Mutations in an antibody Fv against a Hoyosella PE domain-containing protein

The target is a PE domain-containing protein from Hoyosella, possibly a single domain of it. Its binding site is a helical surface where acidic and basic side chains mix with hydrophobic ones.

Target sequence: MTTPTEQIHLLNALSGGLASGELKLSSEAIGQAIACCDAYINAMARLRRTFVNTDENHGFGNLPSGQAIGRHFADKRLEMATVLGEYIEVAERIKETFVAARQRYAETHSAHVAALGSG

Starting Fv: VH: EVQLEESGPELVKPGASVKISCKASGYDFDYYYSNWLRQKPGQGLEWIGWVSGGYDDYNEKFKDKATLTADTSSSIVYMHLSSLTSDDNAVYFCTRSLLLYTFDYWGEGTLLTVSS VL: DILMTQTPLSLPVSLGDQASISCRSSQSLLNIFGDNNLEWYLQKPGQSPTLLIYKGSNRASGVPDRFSGSGSGTDFTLKISRVEAEDLGVYYCFQNFAHPPTFGAGTKLEVK

Predicted structure:
Amino acid sequence: MTTPTEQIHLLNALSGGLASGELKLSSEAIGQAIACCDAYINAMARLRRTFVNTDENHGFGNLPSGQAIGRHFADKRLEMATVLGEYIEVAERIKETFVAARQRYAETHSAHVAALGSG
Amino acid sequence: EVQLEESGPELVKPGASVKISCKASGYDFDYYYSNWLRQKPGQGLEWIGWVSGGYDDYNEKFKDKATLTADTSSSIVYMHLSSLTSDDNAVYFCTRSLLLYTFDYWGEGTLLTVSS
Amino acid sequence: DILMTQTPLSLPVSLGDQASISCRSSQSLLNIFGDNNLEWYLQKPGQSPTLLIYKGSNRASGVPDRFSGSGSGTDFTLKISRVEAEDLGVYYCFQNFAHPPTFGAGTKLEVK
Repeated sequence: MTTPTEQIHLLNALSGGLASGELKLSSEAIGQAIACCDAYINAMARLRRTFVNTDENHGFGNLPSGQAIGRHFADKRLEMATVLGEYIEVAERIKETFVAARQRYAETHSAHVAALGSG
Repeated sequence: EVQLEESGPELVKPGASVKISCKASGYDFDYYYSNWLRQKPGQGLEWIGWVSGGYDDYNEKFKDKATLTADTSSSIVYMHLSSLTSDDNAVYFCTRSLLLYTFDYWGEGTLLTVSS
Repeated sequence: DILMTQTPLSLPVSLGDQASISCRSSQSLLNIFGDNNLEWYLQKPGQSPTLLIYKGSNRASGVPDRFSGSGSGTDFTLKISRVEAEDLGVYYCFQNFAHPPTFGAGTKLEVK
């Protein structure tokens, strides 16, 4: 089983190779890469949700010491939510690269078909 | 052409449930998130949640009110709203997004009226 | 949740005037790539909202160049260089930086 970290590194390497021209991918492979980006995004979004949703103040009471502890845990949850948001941003940037490549393939194919139809 | 065709207006009684739909066409449905948003009369917009490829995510405010599902073979997204009250009176929009939370195409909206 | 504050809430203009709408977020919307996760939507009377601007300043497909978005971090502005009758409606700023994504309360652009 490939870890989320391994998945995003693979996708990043593929997108880099595609952008540099060192790697050529079929339309089907590009589609699979997009689906992998979405699976990663969805996993990170699900995990981030556990840190963003606060139903209560963590039950530490209303005394100054309990309030300070509650603020500390809220701060840590915000930090984790921010980091997971950054992971999503990276994956979305990578997805944009594959989407752009798929659009160029579709435009080239449509132009080729139209040229043949007009011949 | 990209089209999002929502089901028609709904008039329901308090305590009932409703299921509204959004039929997508003109694009590769599997590569997009399908979102639902709410606009109460005379008010702004609220994001409810999205569904895509067996995954979902919700605004915590709506987690006990709304359930989103998709039929990928027919390209239809559904939103089930439960335990309806007059607070649920609104227009409900479906939208699509390629990346999270950029809504480039919208349905016409479904008016939900909850009246006794 | 990130609070999005729009000013003004109502903006009466004469057709042909420049209009300017402000949006301020309760925290920075700038991501690690230098993109602002800020969008603008227009809802014309009786219609669904439409996307005008994404990433703070990029015009969506089909949006006239009289619309421009600017700003960064927490302060954003939408400008309409020459208001036309078709531009009337409610403008919403929207953040997609943090979960849940949230809208401002809207600015109604209307004729004086």

All structures and binding effects are computed, and none is measured experimentally. Numbering is sequential along each chain, with binder residues marked heavy or light. Each round mutates the parent sequence, meaning the best design so far, and is compared with it.

Round 1. The heavy Leu99Arg substitution enhances predicted affinity. In CDR-H3, the leucine rests against target Glu92 and Glu96 without balancing their charge. Arginine keeps that packing and forms salt bridges to both and to target Glu89. This probably outweighs its proximity to target Arg93 and the loss of polar contacts from heavy Asp28, Tyr33 and Glu60. The mutation is carried forward.

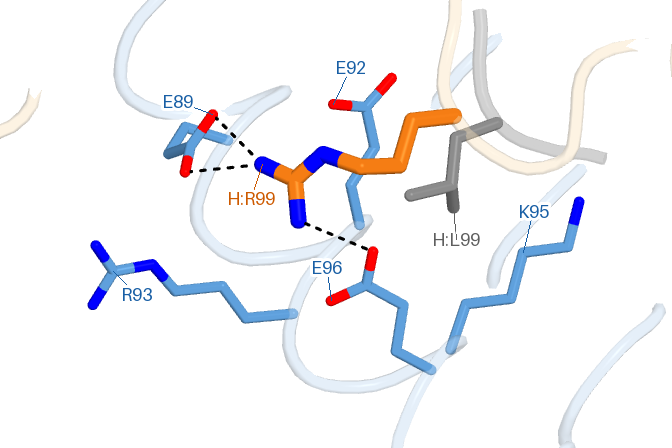
Heavy Leu99Arg, with the old side chain gray, the new one orange, and target Glu89, Glu92, Arg93 and Glu96 blue. These views use one predicted model apiece and draw its polar contacts as dashes; only those that persist from model to model count as bonds in the text.

Round 2. Heavy Arg99Ser is predicted to weaken binding greatly. Serine is too short and lacks the charge to replace the salt bridges to the target glutamates, which may be why no reliable binding pose emerges. Heavy Arg99 stays.

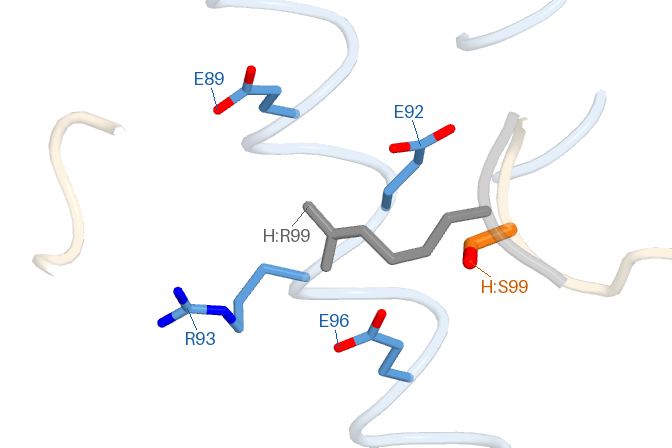
Heavy Arg99Ser beside target Glu89, Glu92, Arg93 and Glu96.

Round 3. With heavy Tyr33Leu, the binder is expected to bind less tightly. The CDR-H1 tyrosine hydrogen-bonds to target Asp38, whereas leucine only grazes target Asn42. Losing the ring's reach and its hydroxyl apparently costs more than is recovered by a restored salt bridge from heavy Asp28 to target Arg102. The tyrosine is kept.

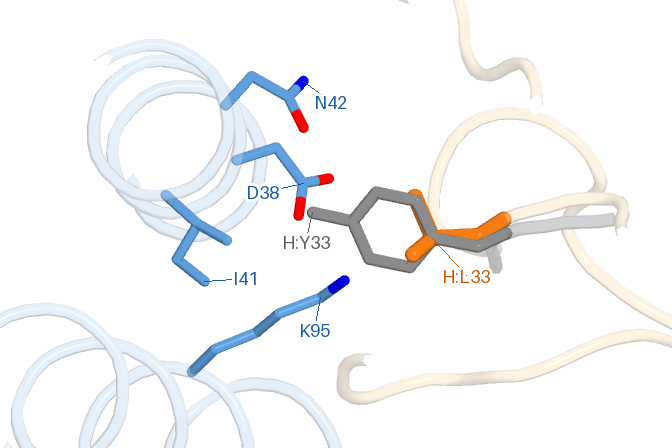
Heavy Tyr33Leu near target Asp38, Ile41 and Asn42.

Round 4. Heavy Asp57Trp: modelled binding deteriorates sharply versus the parent sequence. The CDR-H2 aspartate lies against target Arg49 and forms a salt bridge with it. Tryptophan removes the charge and adds bulk, either of which could explain why the variant cannot be placed with confidence. It is dropped.

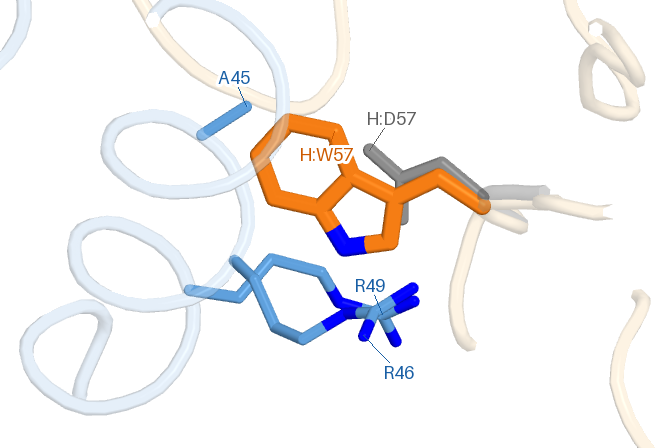
Heavy Asp57Trp overlaid on the parent pose, with target Ala45, Arg46 and Arg49.

Round 5. The heavy Tyr55Phe/Asp57Gly variant is predicted to be a much weaker binder than the parent sequence. In CDR-H2, it removes the hydroxyl from a ring that contacts target Asn42, along with the carboxylate paired with target Arg49. Its pose is uncertain, and the two effects cannot be separated. Neither mutation is kept.

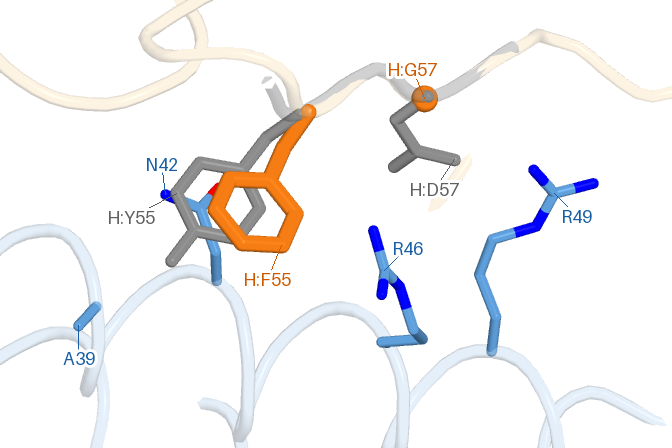
Heavy Tyr55Phe/Asp57Gly overlaid on the parent pose, with target Asn42, Arg46 and Arg49.

Round 6. The heavy Asp57Asn substitution greatly reduces predicted affinity. Asparagine nearly matches aspartate in size and can still hydrogen-bond, yet it yields no dependable pose. This points to the negative charge facing target Arg49 as the feature that matters, and the aspartate stays.

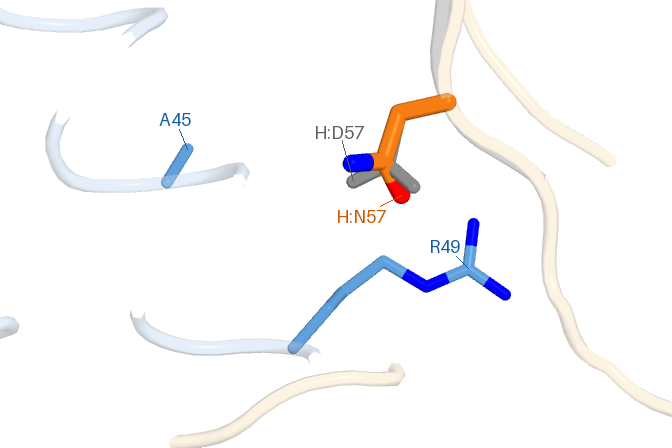
Heavy Asp57Asn overlaid on the parent pose, with target Ala45 and Arg49.

Round 7. Heavy Leu98Ala is predicted to weaken binding severely. This CDR-H3 leucine packs against target Lys95 and Val99, and a backbone hydrogen bond also links it to that lysine. Alanine could in principle keep the backbone bond, so lost hydrophobic packing is the likelier cause, although the variant's placement is unresolved. The leucine remains.

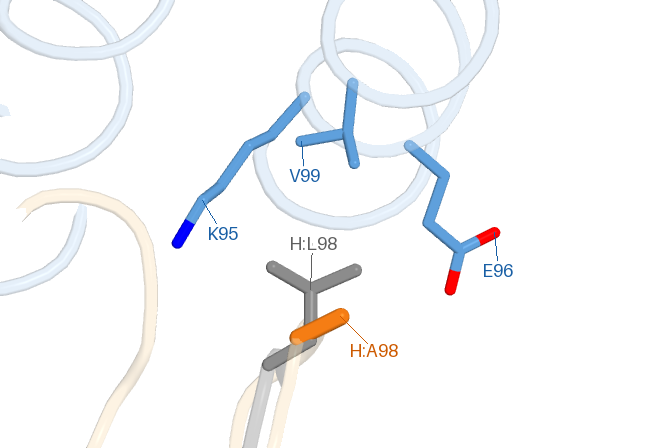
Heavy Leu98Ala beside target Lys95, Glu96 and Val99.

Round 8. With heavy Asp56Tyr, the binder is expected to bind about as tightly as before. Neither side chain at this CDR-H2 position makes a lasting contact with the target, which plausibly explains the tolerance for a different size and charge. The parent sequence is unchanged.

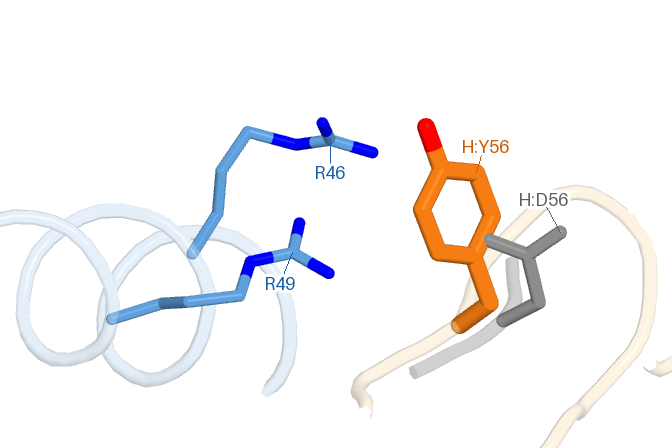
Heavy Asp56Tyr shown with target Arg46 and Arg49.

Round 9. Heavy Asp57Lys: computed binding falls far below that of the parent sequence. A positive side chain replaces the partner of target Arg49, presumably turning attraction into repulsion, and no convincing pose results. The mutation is discarded.

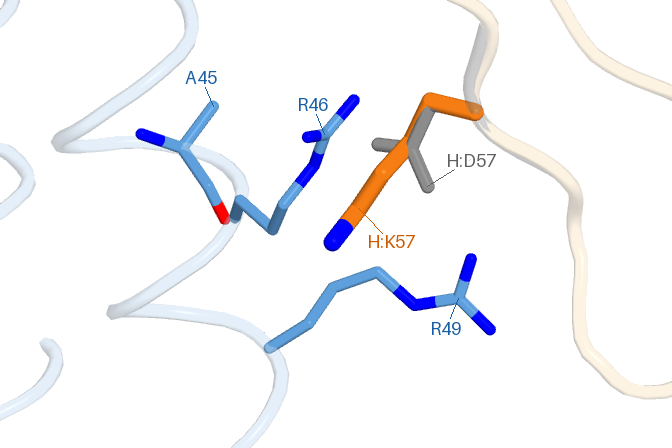
Heavy Asp57Lys overlaid on the parent pose, with target Ala45, Arg46 and Arg49.

Round 10. The heavy Tyr33Leu/Tyr55Lys variant is modelled as by far the weaker binder. It gives up the tyrosines that meet target Asp38 and Asn42 and has no well-defined pose. Heavy Tyr33Leu alone is less damaging, so the lysine probably adds to the harm, perhaps by repelling target Arg46. Both tyrosines stay.

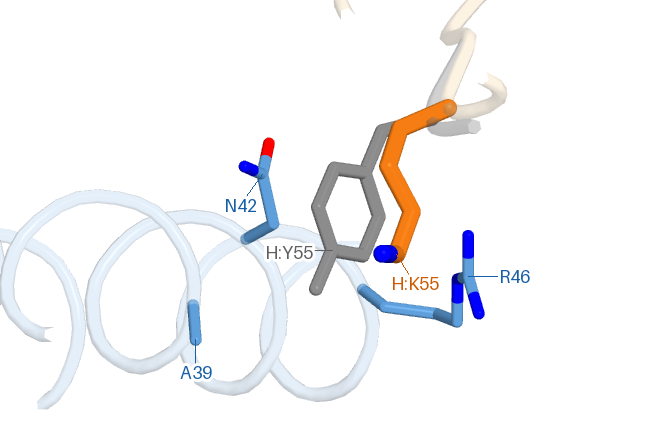
Heavy Tyr55Lys overlaid on the parent pose, with target Ala39, Asn42 and Arg46.

Round 11. The heavy Leu98Glu substitution strongly reduces predicted affinity. Glutamate might seem a partner for target Lys95, but the leucine also covers the nonpolar target Val99, where a carboxylate would fit poorly. The complex cannot be modelled reliably, and together with the alanine result this suggests a need for hydrophobic bulk. The leucine is retained.

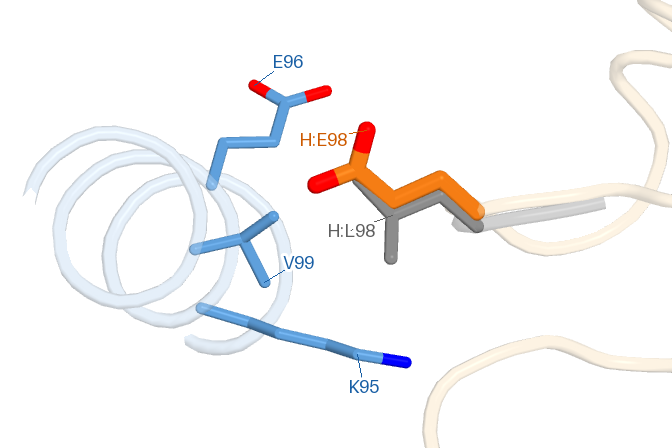
Heavy Leu98Glu overlaid on the parent pose, with target Lys95, Glu96 and Val99.

Round 12. Light Ile32Asn is predicted to strengthen binding. The CDR-L1 isoleucine simply leans on target Glu86. Asparagine keeps that contact and adds side-chain and backbone hydrogen bonds, so an amide appears to suit this acidic neighbour better. Light Asn31 also gains a hydrogen bond to target Glu89, and heavy Asp28 regains its salt bridge with target Arg102. The mutation joins the parent sequence.

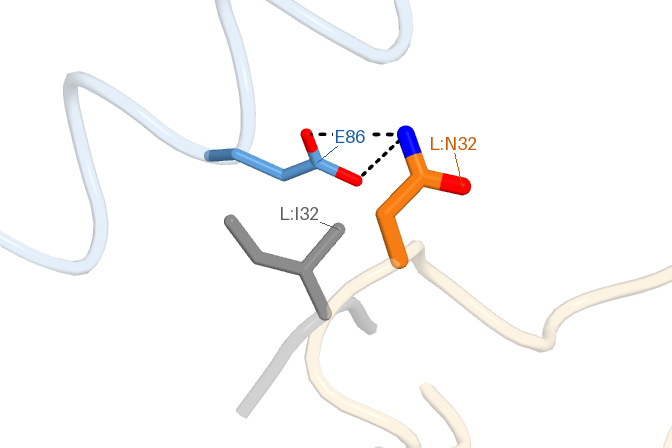
Light Ile32Asn beside target Glu86.

Round 13. With light Asp35Met, binding is expected to be about as tight. The CDR-L1 aspartate pairs with target Arg93 but sits near the like charge of target Glu89. Methionine only brushes that glutamate, while heavy Tyr33 gains a hydrogen bond to target Asn42. Removing an attraction and a repulsion together may roughly cancel. The mutation is not kept.

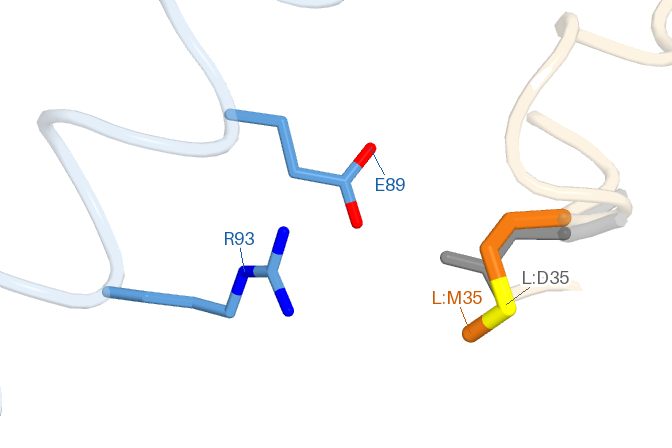
Light Asp35Met near target Glu89 and Arg93.

Round 14. Heavy Tyr31Asp: predicted binding holds steady versus the parent sequence. Both CDR-H1 residues touch target Ile34 and share a backbone hydrogen bond with target Lys95. At target Arg102, a salt bridge replaces the tyrosine's packing and hydrogen bond, while light Asn31 loses its bond to target Glu89. The trade seems even, and the tyrosine stays.

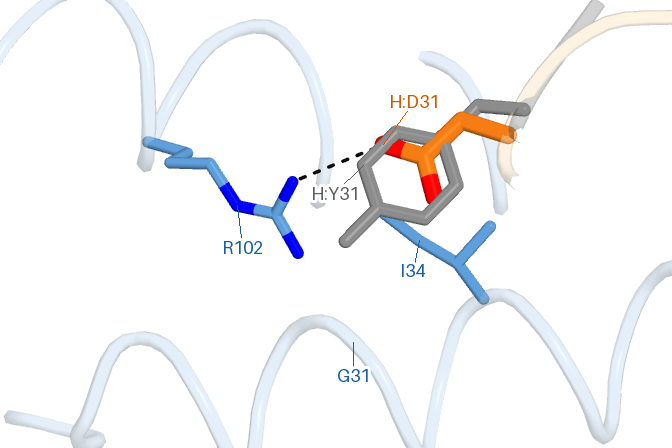
Heavy Tyr31Asp beside target Gly31, Ile34 and Arg102.

Round 15. The heavy Arg99Pro/light Asn32Val variant is predicted to be much the weaker binder. It removes the charge paired with target Glu89 and Glu96 and the amide bonded to target Glu86, and proline may also distort CDR-H3. No trustworthy pose emerges, and neither mutation can be singled out. Both are dropped.

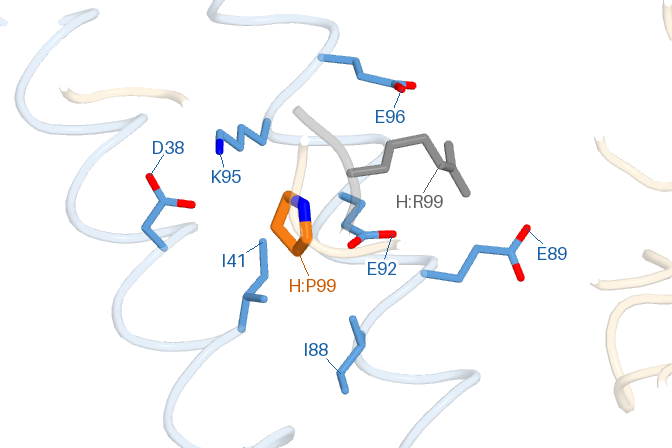
Heavy Arg99Pro overlaid on the parent pose, with target Glu89, Glu92 and Glu96.

Round 16. The heavy Leu100Met substitution is roughly neutral for predicted affinity. This CDR-H3 residue shifts its packing from target Ile41 to Ala45 and keeps the backbone hydrogen bond with target Glu92. Heavy Tyr33 and light Asn31 lose contacts, so the contacts do not fully explain the even result. The leucine is kept.

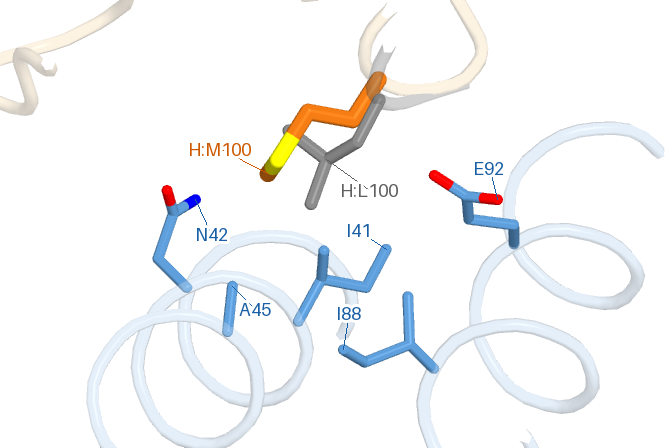
Heavy Leu100Met near target Ile41, Ala45 and Glu92.

Round 17. Heavy Ser52Lys/Tyr55Asp is predicted to strengthen binding. In CDR-H2, the serine has no stable target contact, whereas lysine reaches target Asp38 and forms a salt bridge. The aspartate keeps the tyrosine's packing against target Asn42, adding a hydrogen bond to it and a salt bridge to target Arg46. Heavy Tyr33 switches from target Asp38 to Asn42, and light Asn31 loses contacts with target Glu86 and Glu89. Better charge matching probably drives the gain, though neither mutation is tested alone. Both are carried forward.

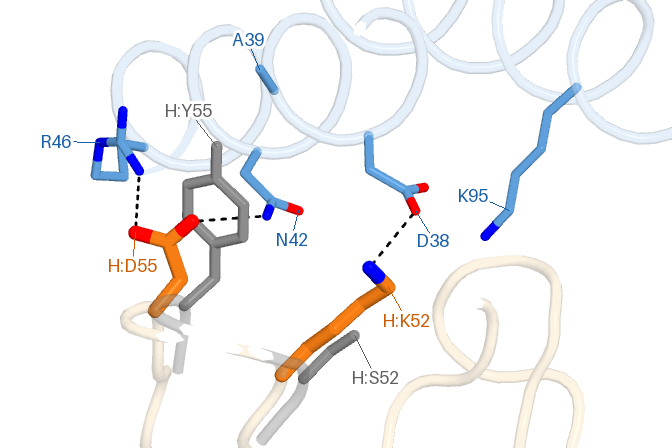
Heavy Ser52Lys/Tyr55Asp beside target Asp38, Asn42 and Arg46.

The best design combines heavy Ser52Lys/Tyr55Asp/Leu99Arg with light Ile32Asn. It is predicted to bind far better than the starting Fv, with moderate confidence in the modelled interface.

Final Fv: VH: EVQLEESGPELVKPGASVKISCKASGYDFDYYYSNWLRQKPGQGLEWIGWVKGGDDDYNEKFKDKATLTADTSSSIVYMHLSSLTSDDNAVYFCTRSLRLYTFDYWGEGTLLTVSS VL: DILMTQTPLSLPVSLGDQASISCRSSQSLLNNFGDNNLEWYLQKPGQSPTLLIYKGSNRASGVPDRFSGSGSGTDFTLKISRVEAEDLGVYYCFQNFAHPPTFGAGTKLEVK

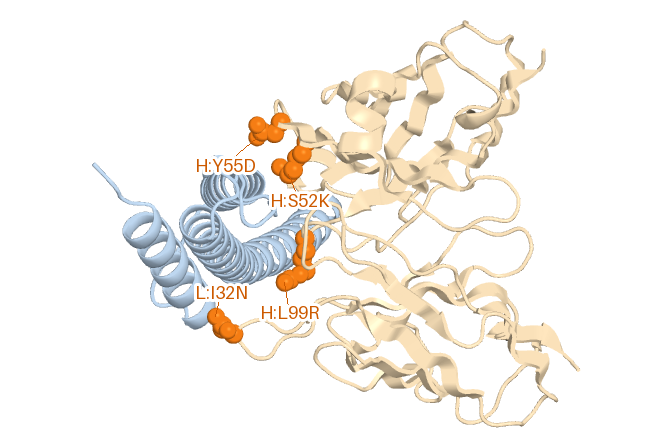
The final complex, with the target pale blue, the binder pale orange and the mutated side chains as orange spheres.

Against this target, the predictions favor charges matched to each patch of the site. Heavy 99 does best with a long, positive side chain facing target Glu89, Glu92 and Glu96, and heavy 57 with aspartate facing target Arg49. Heavy Lys52 and Asp55, as a pair, extend this matching to target Asp38 and Arg46. Among uncharged residues, the predictions favor hydrophobic bulk at heavy 98 against target Lys95 and Val99, tyrosine over leucine at heavy 33, and a hydrogen-bonding amide at light 32 beside target Glu86.

Heavy 31, 56 and 100 and light 35 each tolerate the one replacement tried, without predicted gain. The changes to avoid, on these predictions, are neutralizing or reversing heavy Asp57, shrinking heavy Leu98 or making it acidic, swapping heavy Arg99 for a small neutral residue, and probably placing a positive charge at heavy 55.